# Mutating a minibinder against a bacterial MBL-fold metallo-hydrolase

A surface that mixes nonpolar side chains with polar groups poses a double problem: a binder must cover the former without depriving the latter of hydrogen bonds. This site, on a bacterial protein of the MBL-fold metallo-hydrolase superfamily, spread both kinds of chemistry across strands, loops and a helix. The binder was a 66-residue minibinder.

Target sequence: MERLYALNAGFAIAPDRSVYSPGKWNGEQVTLSCNAHLIRRAGKWILWDTGIEDAVEKEPGGRVIAHDIRGLVVRTIRDQLADVGITPADVGTVVLSHAHFDHVGNAGLFRHATWYVQRREHDAMFGPDHEQYGYAPSLYQSLKQSKVELMDGDLDLFGDGSMKVIDTPGHTPGHCSLLVRLAKAGPILLSADVAHYPFNMEHRRVPTMNSNAEESRRSMERVAAIVRGERAQLWLNHDIVQTATLPHAPAHFD

Starting binder sequence: MSRKEKLLERLETMLKVIAAENNNEELDAAIDEIVSNYYKKQGEEGSSDLEEDKEDFKKLFRKEKR

Backbone model:
């Protein structure tokens, strides 16, 4: 693992924070960070998630996309790749945590890439229940033409432990997280949407919109155990406080 | 570039979005938490600069009340 870049993948403006932490903050609007991560490894470019669709950058006030959540894009994924000196065409591999709009929104920019998706997620994305899981299928129709490698649980992507997909279902049927290992920064767990806030991890609080509460709690427990056992940093995709303190592209971790 | 200027450069995008989408009380709370977290990660939570940076950033991003 040579480099990890944090990309600002937009913001989600949700009208009711209590959805994410039932019993607290009822009726309070909340601003959630959204992140994608660019990885340089062995002369190749790999992307973890794709952010909110770049087209939203041109829409005043953003776009309401799913669950009354408004997406905002300040800088496009394309422009942030350009800050690193690459284009979408240079990204040969995409690993997807799950297919909510703030993670899959730029699938069309990466139709040429090889995609890694949990089988359970892929089945849910194209299955009859996609609406109840909060998917917006128009965002990822290009995947019908892309090369998709379906994963079944954990996967050590390169056999050397540098990038390990961790099966963390519950937020969606096939949600996954990514453990990356950097020489200087050490292990980082890109948890995606296992939990939205540190409070949720501490109290095992599950958002009301999650597909399976019991799987979500088990996935939180598994993430906590990996973080302890690896002495890893835990990155929460929607924690705007944590996100704000991290350097973003063209700065990197190594 | 000064420490404060480097920190502002890092935080500006997030704080602009927070300021646009929230009232000043919510912005102030977010600034307090973000700046405290940053100083804690640097091992500097006892620094006298911590409270000054919080107040300076609040002044920079608060919306004027009408």
């Amino acid at each position: 693992m040579e480099r990890l870049y944090a990309l600002n993948a937009g913001f989600a403006i949700a009208p009711d924070r209590s959805v994410y932490s039932p019993g607290k903050w009822n009726g309070e609007q909340v601003t959630l960070s959204c992140n994608a991560h660019l990885i340089r490894r062995a002369g190749k470019w790999i992307l973890w998630d794709t952010g909110i669709e770049d087209a939203v950058e041109k829409e005043p006030g953003g776009r309401v996309i799913a669950h009354d959540i408004r997406g905002l894009v300040v800088r496009t994924i394309r422009d942030q790749l350009a800050d690193v000196g690459i284009t979408p065409a240079d990204v040969g591999t995409v690993v997807l945590s799950h297919a909510h709009f703030d993670h899959v929104g730029n699938a069309g920019l990466f139709r040429h890439a090889t995609w890694y998706v949990q089988r359970r997620e892929h089945d849910a994305m194209f299955g009859p229940d996609h609406e109840q899981y909060g998917y917006a299928p128009s965002l990822y129709q290009s995947l019908k033409q892309s090369k998709v490698e379906l994963m079944d649980g954990d996967l050590d992507l390169f056999g050397d432990g540098s990038m390990k997909v961790i099966d963390t279902p519950g937020h969606t049927p096939g949600h996954c997280s990514l453990l990356v290992r950097l020489a200087k920064a050490g292990p980082i767990l890109l948890s995606a949407d296992v939990a939205h806030y540190p409070f949720n991890m501490e109290h095992r609080r599950v958002p009301t919109m999650n597909s399976n509460a019991e799987e979500s709690r088990r996935s939180m427990e598994r993430v906590a155990a990996i973080v302890r056992g690896e002495r890893a940093q835990l990155w929460l995709n929607h924690d705007i406080v944590q996100t704000a303190t991290l350097p973003h592209a063209p700065a990197h971790f190594d | 570039m000064s420490r404060k200027e480097k920190l502002l450069e890092r935080l500006e995008t997030m704080l602009k979005v927070i300021a646009a989408e929230n009232n000043n009380e919510e912005l102030d709370a977010a600034i307090d938490e973000i700046v405290s977290n940053y100083y804690k990660k640097q091992g500097e939570e006892g620094s006298s600069d911590l409270e000054e940076d919080k107040e300076d950033f609040k002044k920079l991003f608060r919306k004027e009340k009408r």

All structures and binding changes described here were computed, not measured.

At the start, binder helix 1 reached both the target's strands, around F11 and L72, and its helix, from I240 to T245. Binder helix 2 lay against that same target helix. Each mutant was made from the running best, initially the starting design, and compared with it.

## T13Y

Binder T13, in helix 1, rested against target V74. According to the prediction, the T13Y mutant bound worse than the running best.

Tyrosine kept V74 and also reached target N8 and F11, while binder E21 lost contact with target L72. The ring may have fitted awkwardly, although the contacts alone did not explain the decline.

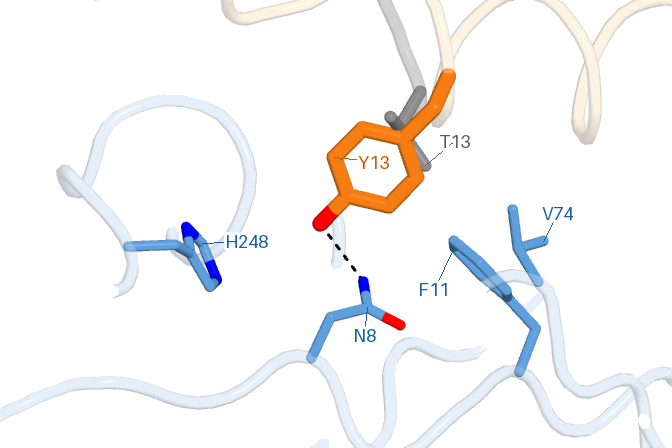
T13Y, with the old side chain in gray, the new one in orange, and target N8, F11, V74 and H248 in blue. Here and below, any dashes link polar atoms that lie close in one sampled model; a bond that most other predictions lack is treated as absent in the text.

## T13M

The same threonine beside target V74 was changed to methionine. This mutation left predicted affinity about as it was, and T13 stayed.

Methionine touched target N8 as well as V74. A flexible chain was perhaps easier to accommodate than a ring, but its extra reach brought no evident benefit.

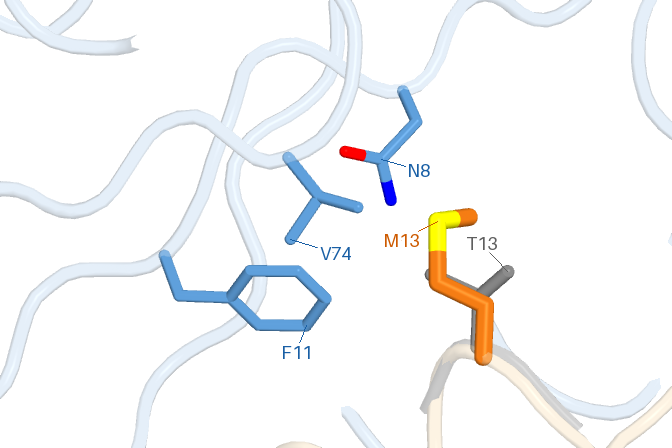
T13M beside target N8, F11 and V74.

## V17I and Y38N

Binder V17 in helix 1 lay against target F11, and binder Y38 in helix 2 against target T245. The model suggested that V17I with Y38N likely diminished binding.

Isoleucine added target L72 and V74, but asparagine only grazed target A244 and T245. Binder R10, E21 and N37 lost their respective contacts with target P247, L72 and V241. Either removing the ring or enlarging the valine could have shifted the helices.

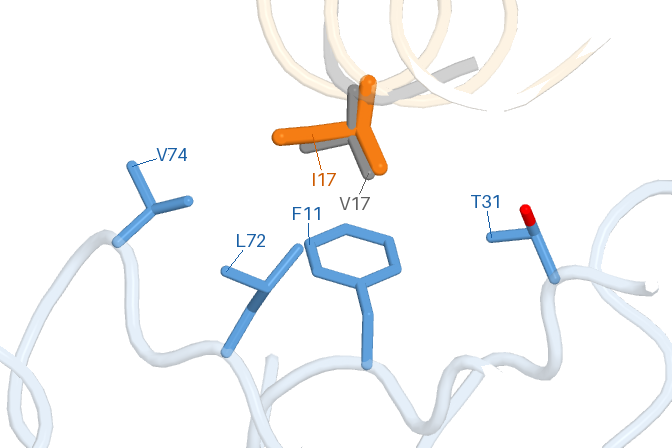
V17I among target F11, T31, L72 and V74.

## E33R

Binder E33, in helix 2, leaned on target V241, and arginine reversed its charge. The mutant was predicted to bind less well than the running best.

Arginine still touched V241, while the hydrogen bond to target T245 passed from binder K41 to binder N37. That rearrangement or the altered charge may have been costly, but the contacts gave no clear cause.

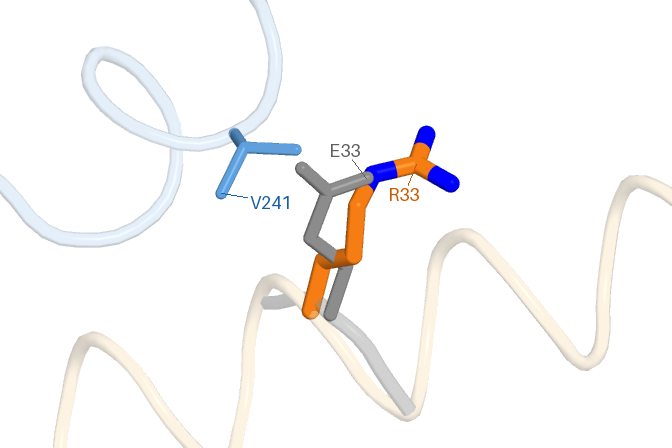
E33R next to target V241.

## N22I and K41N

Binder N22, in the loop after helix 1, hydrogen-bonded to target T31, and binder K41 in helix 2 did so to target T245. Together, N22I and K41N greatly weakened predicted affinity.

The model could not place this mutant reliably. An isoleucine side chain cannot hydrogen-bond, and asparagine has less reach than lysine, so both links may have been lost. Their separate costs remained unknown.

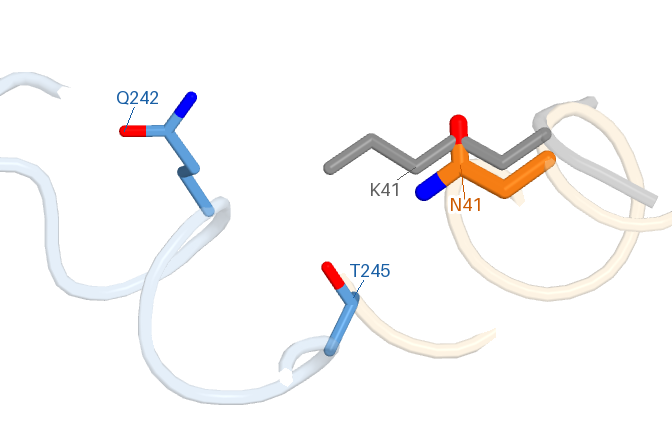
K41N near target Q242 and T245, with the mutant laid onto the earlier design's pose.

## V17K and I18V

In helix 1, binder V17 and I18 covered target F11 and I240, respectively. From what the model indicated, V17K with I18V likely diminished binding severely.

No dependable binding arrangement emerged. Lysine probably brought a charge against nonpolar surface, where shedding water is expensive, while valine may have fallen short of I240. Neither mutation was tested alone.

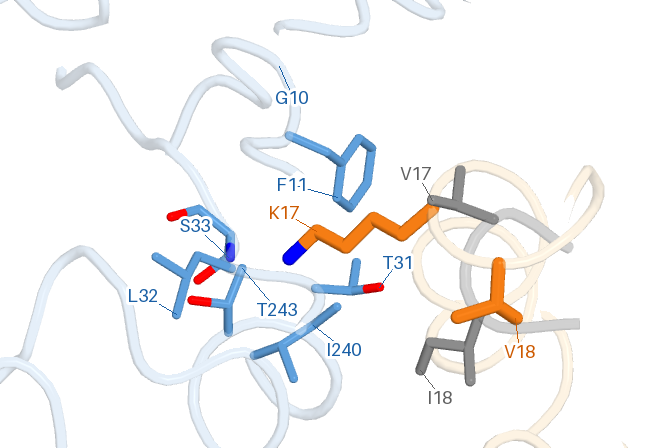
V17K and I18V superposed on the earlier design's pose, near target F11, T31, I240 and T243.

## V17N

Binder V17, the partner of target F11, was next changed to asparagine. According to the prediction, this mutant bound far worse than the running best.

Its position on the target was uncertain. Because asparagine is close to valine in size, polarity was the likelier problem: an amide gives up hydrogen bonds to water and recovers little from a phenyl ring. The lysine-containing mutant fitted the same reading.

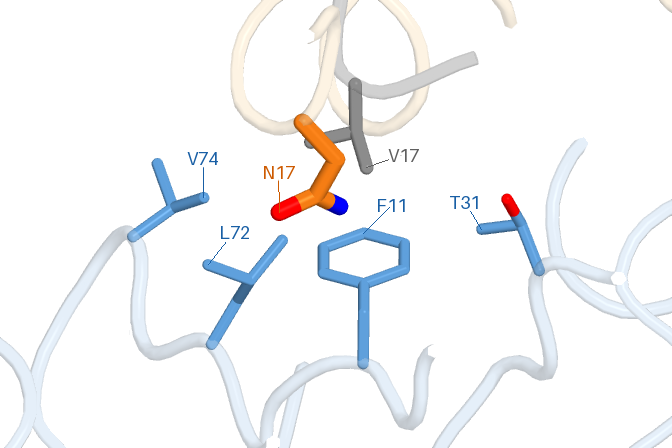
V17N laid onto the earlier design's pose, with target F11, T31, L72 and V74.

## I18N

Binder I18 made a nonpolar contact with target I240. Replacing it with asparagine sharply lowered computed affinity.

The model found no convincing complex. The amide was presumably a poor substitute for hydrocarbon against I240, suggesting that binder positions 17 and 18 formed a shared hydrophobic patch.

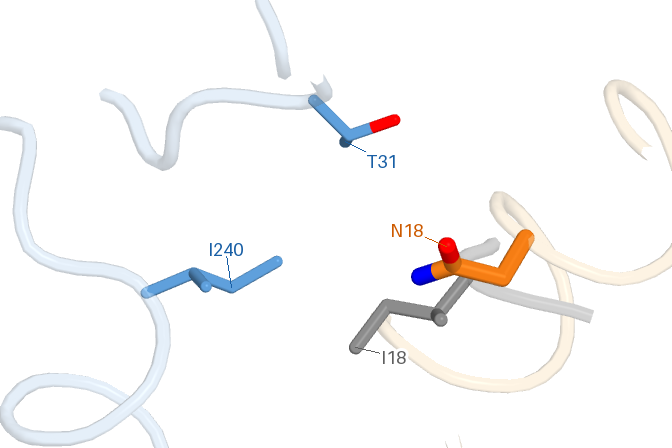
I18N with target T31 and I240.

## E21Y

Binder E21, in helix 1, formed a salt bridge with target R70, touched target I13 and L72, and made a backbone hydrogen bond to target Q29. The model suggested that E21Y likely reduced binding.

Tyrosine kept I13 and the backbone bond and lay against R70, but the salt bridge and L72 contact disappeared. Binder K41 also lost its hydrogen bond to target T245. A neutral ring apparently could not replace the charge pair.

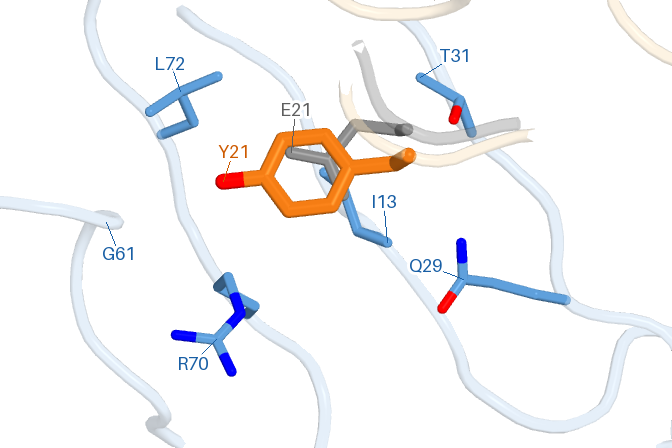
E21Y amid target I13, Q29, R70 and L72.

## L11Y

Binder L11, in helix 1, sat against target A244. The L11Y mutant was predicted to bind much more weakly than the running best.

It could not be positioned with confidence. Alanine's short side chain brings a partner close to the target backbone, so a rigid ring may have lacked room.

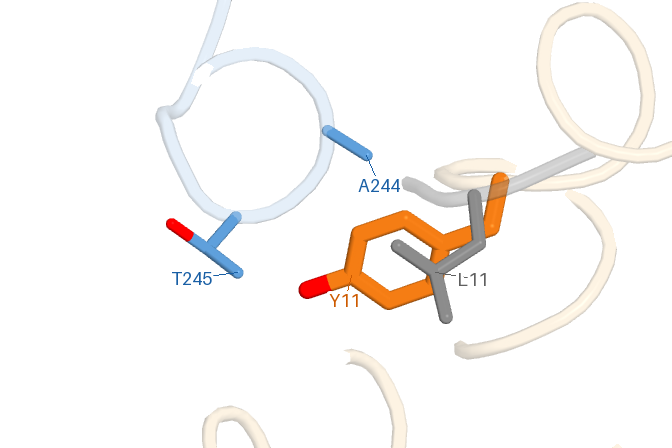
L11Y facing target A244 and T245.

## N22R

Binder loop residue N22, hydrogen-bonded to target T31, was changed to arginine. The mutation weakened predicted affinity.

Arginine merely brushed target Q29, V30 and T31, and the hydrogen bond was gone. Although arginine is a good donor, its length probably put its polar end in the wrong place.

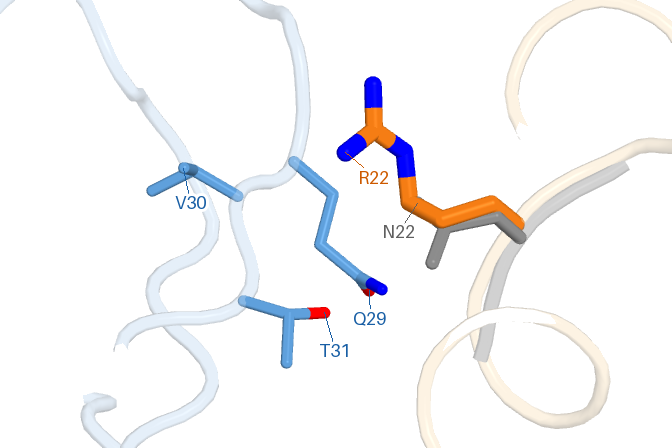
N22R alongside target Q29, V30 and T31.

## E33R and Y38F

In helix 2, binder E33 contacted target V241 and binder Y38 contacted target T245. By the model's account, E33R with Y38F likely diminished binding.

Both new side chains kept those partners, so the contacts offered no explanation. E33R had been unfavorable alone and could have accounted for the result, leaving the role of the tyrosine hydroxyl unresolved.

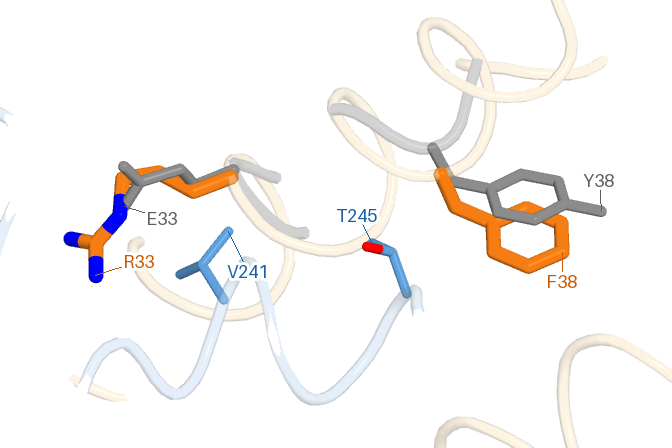
E33R and Y38F with target V241 and T245.

## R10Y and N22T

Binder R10, in helix 1, lay along target T245 and P247 and hydrogen-bonded to the T245 backbone, while binder N22 bonded to target T31. According to the prediction, the mutant carrying R10Y and N22T bound far worse than the running best.

No trustworthy placement was found. Both replacements can form hydrogen bonds, but their different shapes may have prevented the original ones. Neither could be blamed individually.

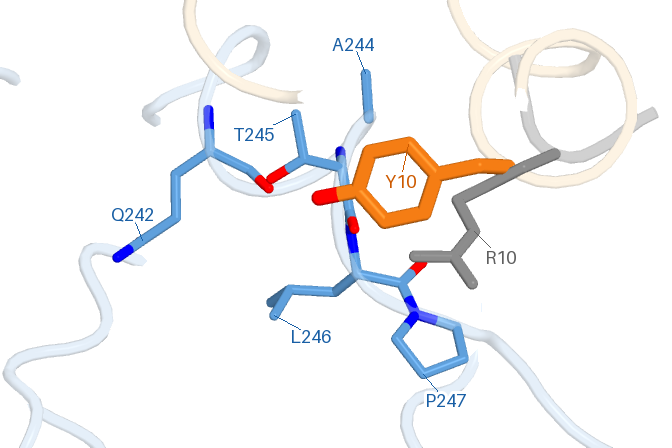
R10Y overlaid on the earlier design's pose, near target A244, T245, L246 and P247.

## L11S

Binder L11, opposite target A244, was this time changed to serine. The mutation greatly improved predicted affinity, and the mutant became the running best.

Serine still touched A244, and target L72 now met binder V17 instead of binder E21. These modest changes did not fully explain so large a gain. Taken with L11Y, they suggested a cramped position where a small side chain let helix 1 settle more comfortably.

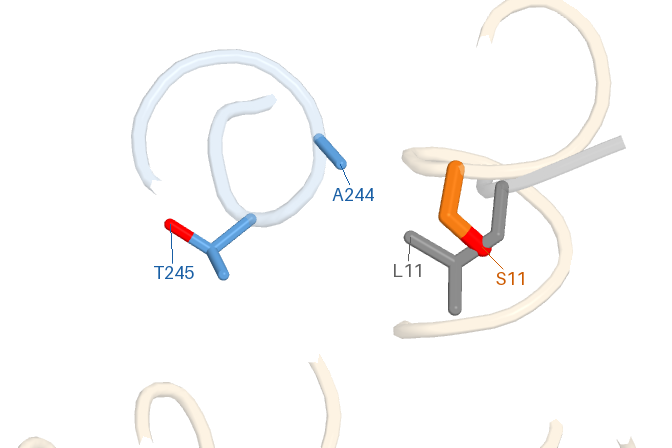
L11S facing target A244 and T245.

## I34W

In the running best, now carrying L11S, binder I34 in helix 2 rested on target V241 and A244. The model indicated that I34W likely caused a large loss of binding.

The modelled complex was too uncertain to interpret. The bulky indole probably could not fit where isoleucine had met the target helix.

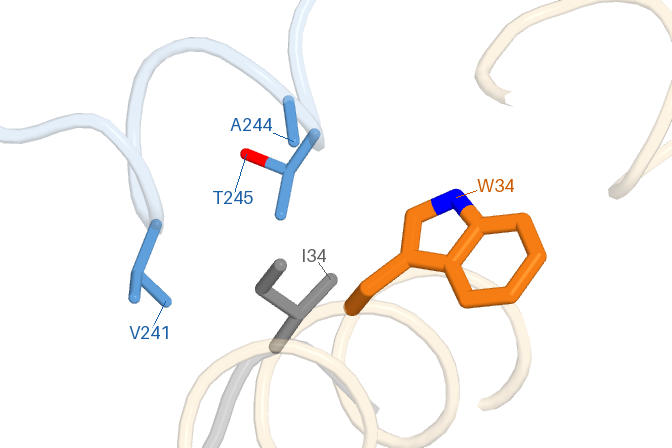
I34W beside target V241, A244 and T245.

## M14Y and N37L

Binder M14, in helix 1, lay among target F11, I240, T243 and A244, while binder N37 in helix 2 now touched target T245. With M14Y and N37L, the mutant was predicted to bind better than the running best, and both mutations were carried forward.

Tyrosine retained methionine's partners, added target N8 and H248, and hydrogen-bonded to H248. Leucine spread across target V241, Q242 and T245. A ring with a polar tip plausibly suited the mixed surface, as leucine suited V241, but the gain could not be assigned to either alone.

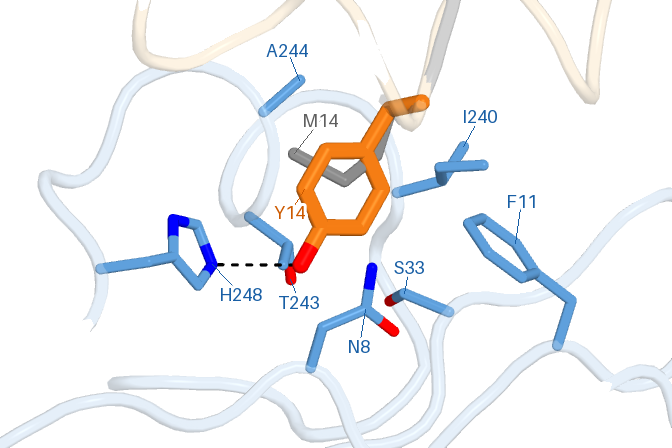
M14Y among target N8, F11, I240, T243, A244 and H248.

## R10N

Binder R10 now contacted target T245, L246 and P247 and still hydrogen-bonded to the T245 backbone. R10N left computed affinity essentially unchanged and was not adopted.

Asparagine reproduced these interactions, suggesting that the hydrogen bond and local fit mattered more here than arginine's charge or length.

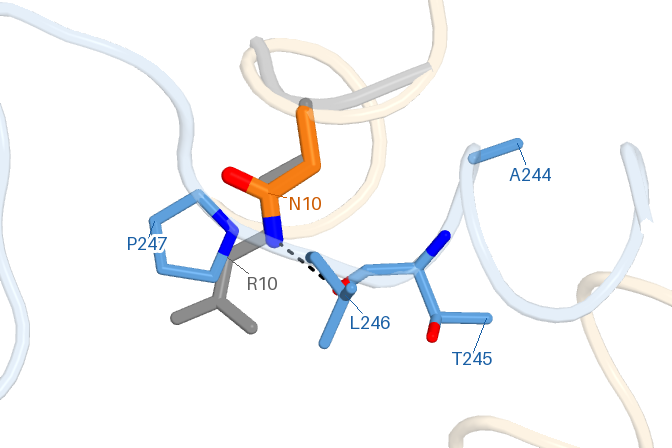
R10N along target A244, T245, L246 and P247.

## A30M

Binder A30, in helix 2, had no consistent contact with the target. From what the model indicated, A30M likely had no appreciable effect on binding, and alanine was retained.

Methionine only skimmed target I240, probably burying too little surface to matter.

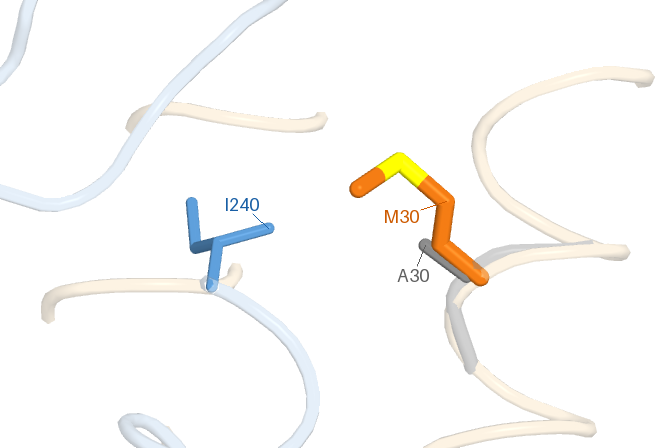
A30M near target I240.

## The resulting design and the target's preferences

The best design overall carried L11S, M14Y and N37L. It was predicted to bind far better than the starting design, and its interface was modelled with confidence.

Final binder sequence: MSRKEKLLERSETYLKVIAAENNNEELDAAIDEIVSLYYKKQGEEGSSDLEEDKEDFKKLFRKEKR

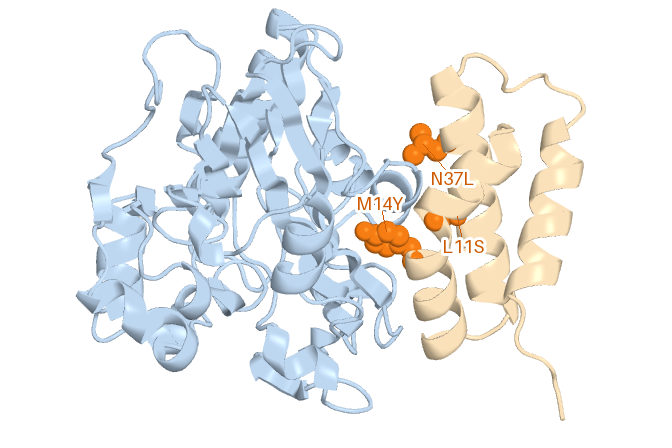
The whole final complex, with the target in pale blue, the binder in pale orange, and the side chains changed by L11S, M14Y and N37L as orange spheres.

The predictions favored a closely fitted, largely nonpolar center. In binder helix 1, that meant a small residue at position 11 against target A244, the clearest single gain, and hydrophobic V17 and I18 against target F11, L72 and I240. Binder Y14, reaching target H248, and binder L37, covering the target helix, were favored as a pair. In helix 2, isoleucine was preferred to tryptophan at position 34, and glutamate to arginine at 33.

Around that center, the predictions favored polar groups of suitable reach: binder E21 opposite target R70, binder N22 at target T31, and arginine or asparagine at binder position 10 for the target T245 backbone. Binder Y38 and K41 also met T245, though neither was tested alone. Extra bulk at binder positions 13 and 30 earned nothing. The changes to avoid, in the model, were large rings at binder positions 11 and 34, polar side chains at 17 and 18, and replacements that gave up the salt bridge at 21 or the hydrogen bond at 22.